# Side-chain fit between a nanobody and a response regulatory domain

A site that mixes exposed hydrocarbon with charged groups and open backbone poses a double problem: a binder must cover the nonpolar surface without leaving the polar groups beside it unpaired. The response regulatory domain-containing protein of *Pedobacter antarcticus* presents such a site, here to a 116-residue nanobody. Every structure described is a computed model, and every verdict on binding is a prediction from the modelled interface, not a measurement.

Target sequence: MKSTTTLNIVIVDDNLIYQRIISYSLKQNSYNILFQAENGQDCLDQLRQSVVLPHLIILDLDMPVMNGYDTAIHLKASWPAIKIIAYSSTEDPKAFQKIMANGADHFVSKGNDIQELIRKIAQLIIPEVNENIQNGWRKV

Starting nanobody: QVQLVESGGGLVQPRGSLRLSCAASGFVFSILMISWYRQAPGKEREMVSTIIFINGSTNYSDSVKGRFTISRDNAKNTVYLHMNSLKPEDTAVYYCNALTLTTEPWGQGTQVTVSS

Numbering runs sequentially along each chain and follows no antibody scheme. The target's helices contribute Ile17, Tyr18, Arg20, Ile21, Tyr24, Ile114 and Gln115, while its loops supply Asn15 and the stretch from Lys110 to Asp113. Each variant is made from, and compared with, the best design so far, called the reference. Replacements are always in the nanobody.

## CDR3 on the helical face

L99V, in CDR3, gives a predicted loss. In the starting design, Leu99 lies against target Arg20, Ile21 and Tyr24. Valine is shorter and branches closer to the backbone, so it may fail to span this patch, although the variant cannot be placed reliably enough to show its contacts.

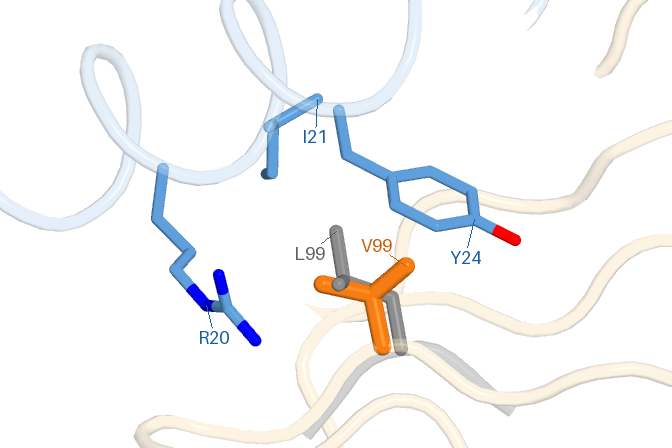
L99V beside target Arg20, Ile21 and Tyr24, with the old side chain in gray, the new one in orange and target residues in blue. Here and below, any dashes link polar atoms that lie close in one sampled model; the text follows the consensus of the predictions, so the two can differ.

N97M, in the same loop, is predicted to be beneficial and becomes the reference. Asn97 forms a hydrogen bond with target Tyr24, whereas Met97 rests against that residue. A flexible thioether suits an aromatic ring and costs less to remove from water than an amide, which plausibly outweighs the lost bond.

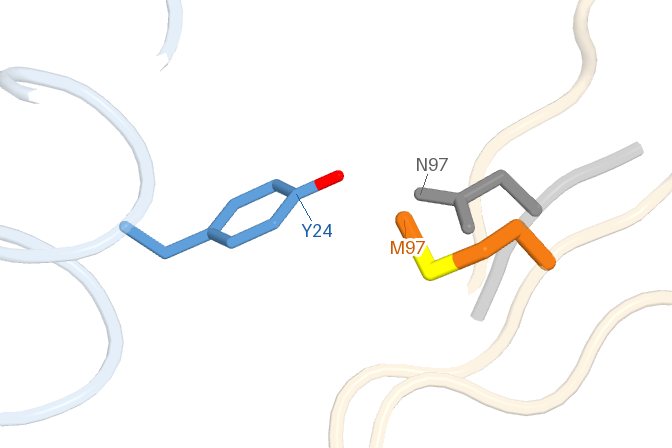
N97M next to target Tyr24.

## The target loop and the neighbouring helix

S57L, in CDR2, ranks worse. Ser57 only grazes target Lys110, Gly111 and Asn112. Leucine makes fuller contact with the latter two, but nanobody Ile52 loses its packing against target Ile21. Laying hydrocarbon on a polar loop is probably a poor exchange for contact between two aliphatic side chains.

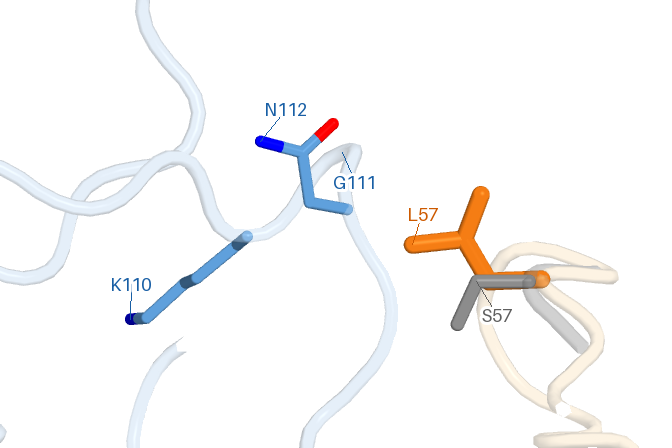
S57L alongside target Lys110, Gly111 and Asn112.

For L99I+T102N, the result is a large predicted loss. No dependable bound arrangement emerges, so only the old contacts offer guidance: Leu99 covers target Arg20, Ile21 and Tyr24, while Thr102 scarcely reaches Arg20. Isoleucine shares valine's early branching, making it the likelier cause, but the pair does not separate the two effects.

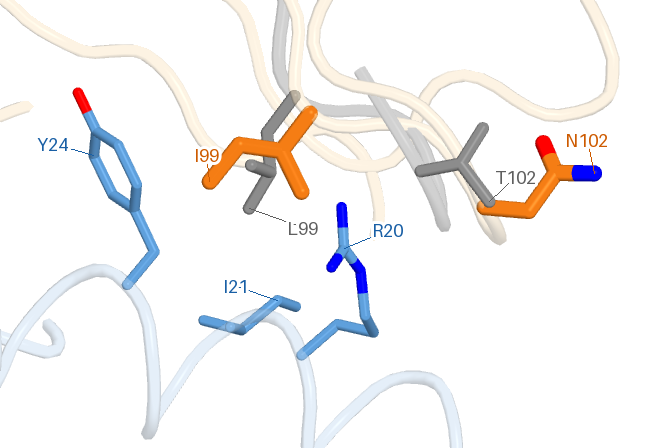
L99I+T102N with target Arg20, Ile21 and Tyr24.

L32W, in CDR1, is predicted to be strongly deleterious. Leu32 sits against target Ile17, Arg20 and Ile21, and with tryptophan in its place the nanobody's position becomes uncertain. The rigid indole is probably too large for the space, however well its nonpolar character matches the surroundings.

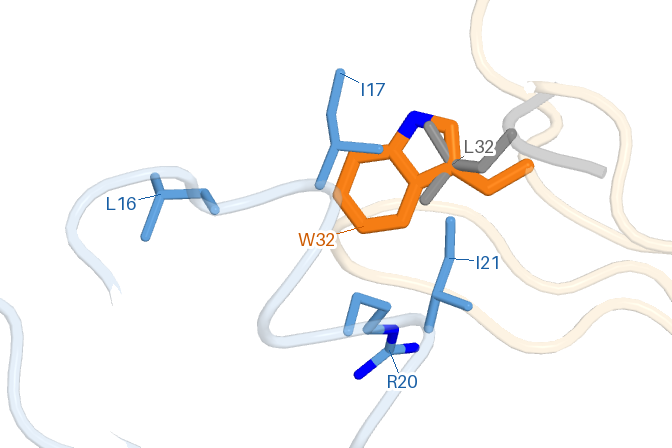
L32W among target Leu16, Ile17, Arg20 and Ile21.

S57H is predicted to be harmful. Where serine has only marginal contact, histidine lies against target Gly111 and Asn112 and hydrogen-bonds to their backbone. Nanobody Ile52 also regains a contact with target Ile114 seen in the starting design, and nanobody Lys65 is no longer near the similarly charged target Arg119. These changes look favourable and do not explain the outcome. The reference still carries N97M alone.

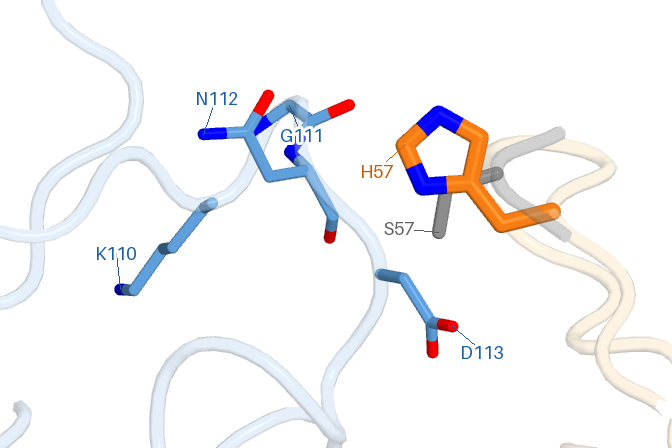
S57H beside the target loop from Lys110 to Asp113.

## CDR2 and CDR3 across the site

I52M+T58I+T102S brings a predicted gain, and all three replacements enter the reference. Ile52 packs against target Ile21, but Met52 extends to Asp113 and Ile114 as well, bridging the two target segments. Position 58 stays at the fringe of target Asp113, and position 102 at the fringe of Arg20.

The surrounding contacts also shift. Nanobody Asn55 exchanges its hydrogen bond to target Tyr18 for one to the backbone of Asn112, and nanobody Ser57 settles against target Asp113 and bonds to its backbone. The close approach of nanobody Lys65 to target Arg119 disappears, as does the packing of nanobody Leu99 against target Arg20. Methionine's longer, unbranched chain is an attractive explanation for the gain, but no variant isolates it.

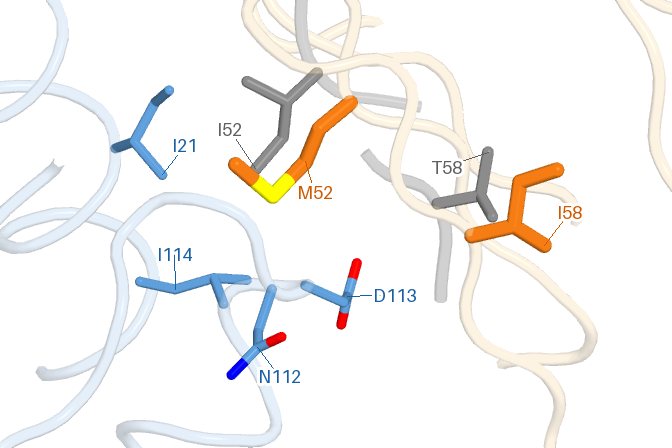
I52M+T58I with target Ile21, Asn112, Asp113 and Ile114.

T50H+T100S+L101F ranks far worse. In the reference, Thr50 just brushes target Asp113, while Thr100 and Leu101 hydrogen-bond to target Arg20 through their backbone. Such bonds need no particular side chain, but they do depend on loop shape. The replacements may disturb that shape or crowd CDR2; without a trustworthy model of the complex, the cause remains open.

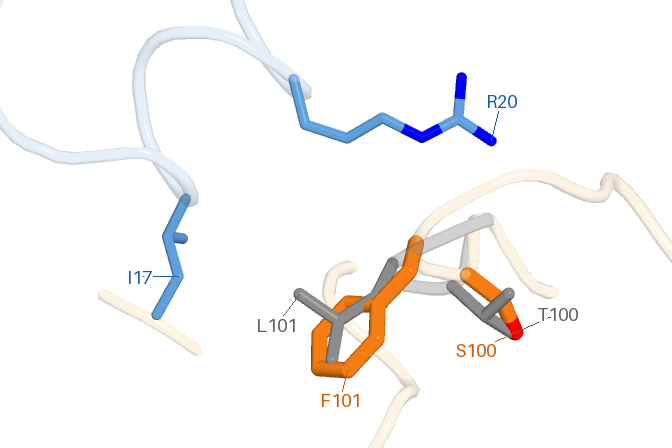
T100S+L101F, superimposed on the reference pose, near target Ile17 and Arg20.

A large predicted loss follows from M52F+S57G+M97N. The new contacts cannot be assigned, but each old residue has a role: Met52 links target Ile21 to Asp113 and Ile114, Ser57 engages target Asn112 and Asp113, and Met97 covers target Tyr24. The variant substitutes a rigid ring for a flexible chain, removes a small polar side chain and reverses an earlier predicted gain. Any of these could contribute.

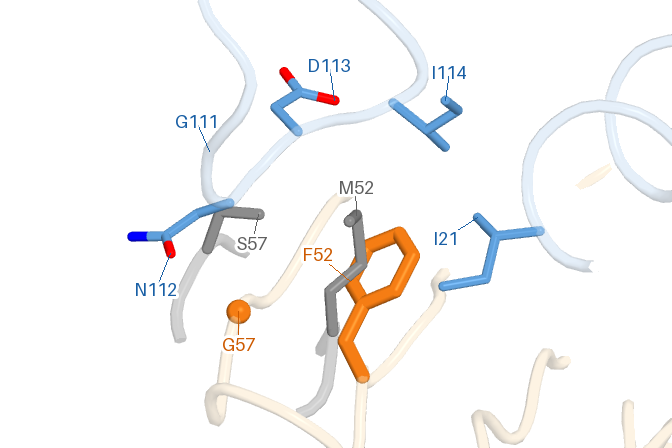
M52F+S57G with target Ile21 and the stretch from Gly111 to Ile114.

## Around target Arg20, Ile21 and Tyr24

S102L is predicted to be neutral and is not retained. Serine and leucine alike make only glancing contact with target Arg20, so the added hydrocarbon apparently finds little to cover.

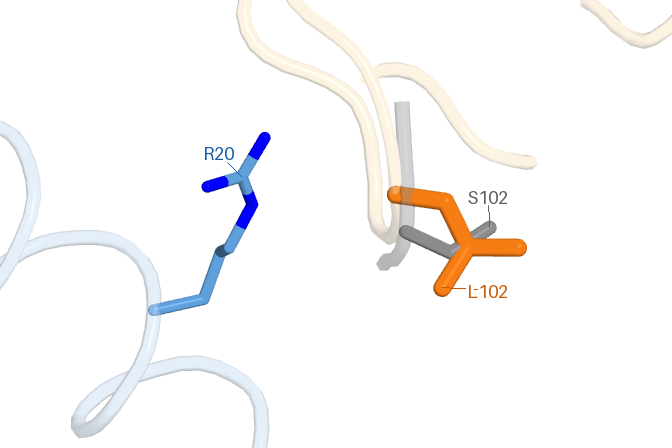
S102L near target Arg20.

With L99Q, the nanobody ranks far worse. Leu99 contacts target Ile21 and Tyr24 in the current reference, and the glutamine variant has no well-defined placement. Glutamine is long enough to reach, but would bring an amide onto a largely nonpolar patch. Taken with the valine result, this suggests that the position needs both leucine's shape and its hydrophobicity.

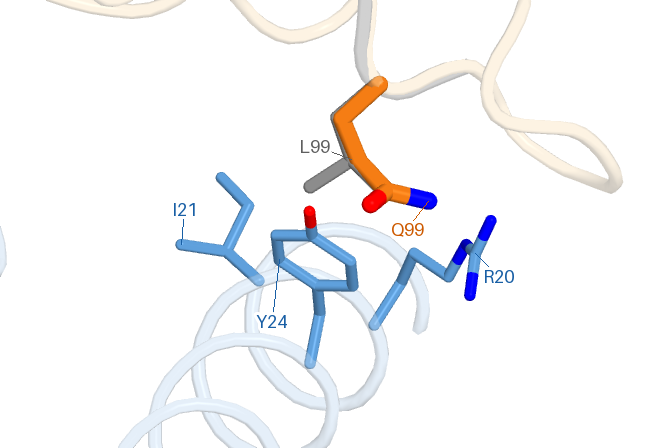
L99Q, superimposed on the reference pose, with target Arg20, Ile21 and Tyr24.

M97L+T103Y ranks about level with the reference, which is kept. Leu97 has much less contact with target Tyr24 than methionine does, and Tyr103 lacks the backbone hydrogen bond that Thr103 makes to target Arg20. Meanwhile, nanobody Ser57 gains a bond to the backbone of target Asn112. The changes may offset one another, so neither replacement can be assumed harmless alone.

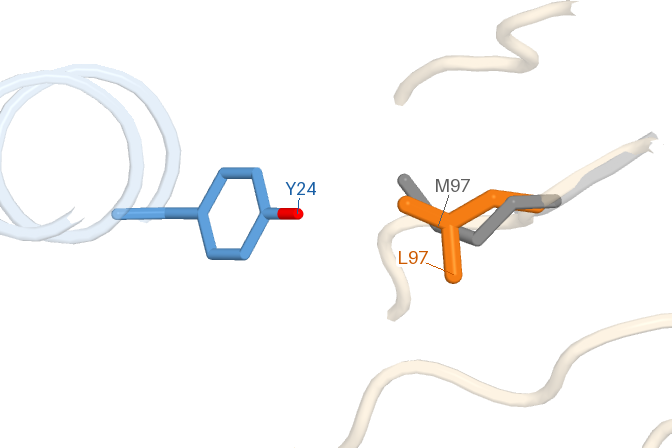
M97L next to target Tyr24.

N59L+L99R is predicted to be very harmful. Asn59 ordinarily lies against the polar target residues Asp113 and Gln115, and Leu99 against Ile21 and Tyr24. The variant's geometry is unresolved, but both replacements look chemically mismatched: leucine meets polar partners, while arginine brings charge to a nonpolar patch close to the target's own Arg20. Their separate costs are unknown.

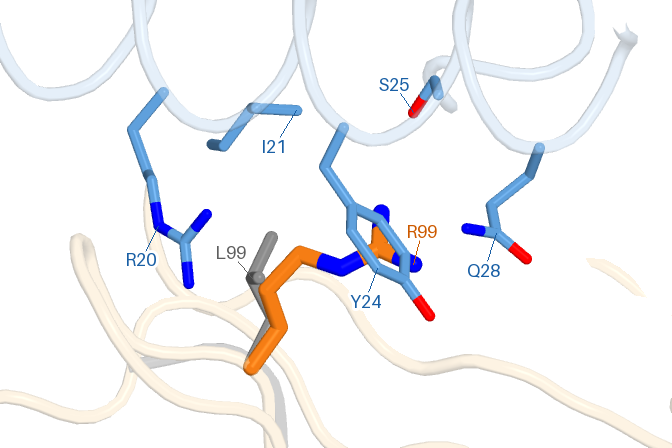
L99R, superimposed on the reference pose, with target Arg20, Ile21, Tyr24, Ser25 and Gln28.

S102N+E104D yields a predicted loss. Glu104 forms a salt bridge with target Arg20 and leans on Tyr24. Aspartate keeps the charge and the tyrosine contact, but is one methylene shorter and loses the bridge. Since position 102 remains peripheral to Arg20, the missing ion pair is the more probable cause, though it is not tested alone.

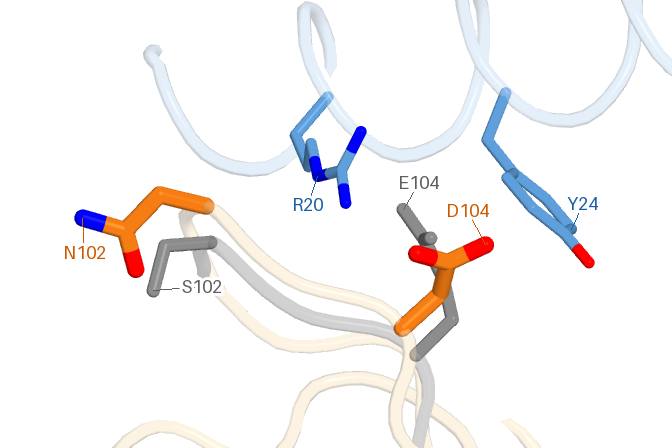
S102N+E104D with target Arg20 and Tyr24.

L32V+S102T is predicted to be helpful and becomes the reference. Val32 keeps leucine's contacts with target Ile17 and Ile21 but gives up Arg20, against which nanobody Leu99 now packs again. Thr102 restores the starting residue and, like serine, hardly meets Arg20. A smaller residue at position 32 may let CDR3 sit more closely, a reading consistent with the tryptophan result, although a contribution from threonine cannot be excluded.

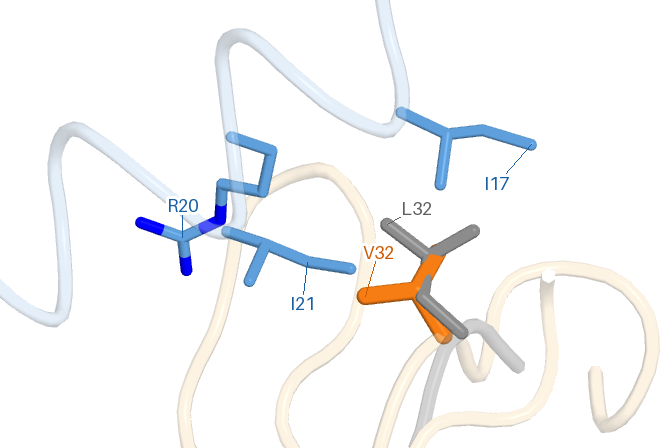
L32V beside target Ile17, Arg20 and Ile21.

## The interface as a whole

The best design overall carries L32V+I52M+T58I+N97M. It ranks far better than the starting nanobody, and its interface is predicted with confidence.

Final nanobody: QVQLVESGGGLVQPRGSLRLSCAASGFVFSIVMISWYRQAPGKEREMVSTIMFINGSINYSDSVKGRFTISRDNAKNTVYLHMNSLKPEDTAVYYCMALTLTTEPWGQGTQVTVSS

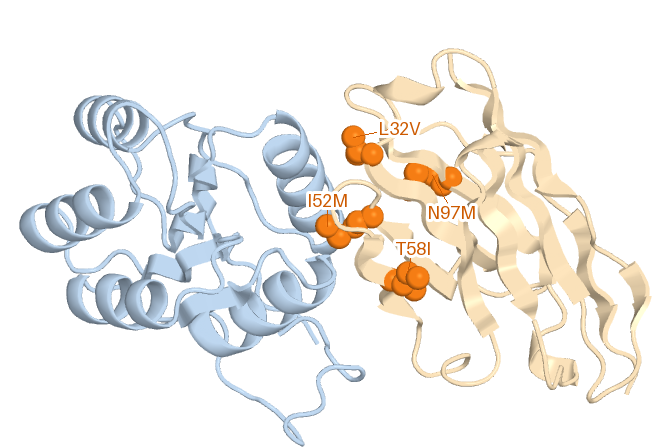
The final complex, with the target in pale blue, the nanobody in pale orange and the side chains that differ from the start as orange spheres.

The predictions favour closely fitted nonpolar side chains over target Ile17, Ile21 and Tyr24. Nanobody position 99 has the clearest preference, since every variant that replaces its leucine ranks worse. Methionine is preferred to asparagine at position 97. Compact valine at 32 and flexible methionine at 52, which reaches across to target Ile114, also belong to the favoured arrangement, though their support comes from combined replacements. Nanobody Met33 and Ile54 complete this surface but are never varied.

Around that core, the predictions favour keeping polar partners. Target Arg20 is held by the backbone of nanobody residues 100, 101 and 103 and by an acid with the reach of Glu104. Nanobody Asn55, Ser57 and Asn59 supply small polar side chains for the target segment from Lys110 to Gln115, while nanobody position 102 appears comparatively permissive. The models argue against a large ring at 32, bulk at 57, polar or β-branched residues at 99 and, less certainly, a shorter acid at 104. As position 57 shows, additional contact does not by itself improve predicted binding.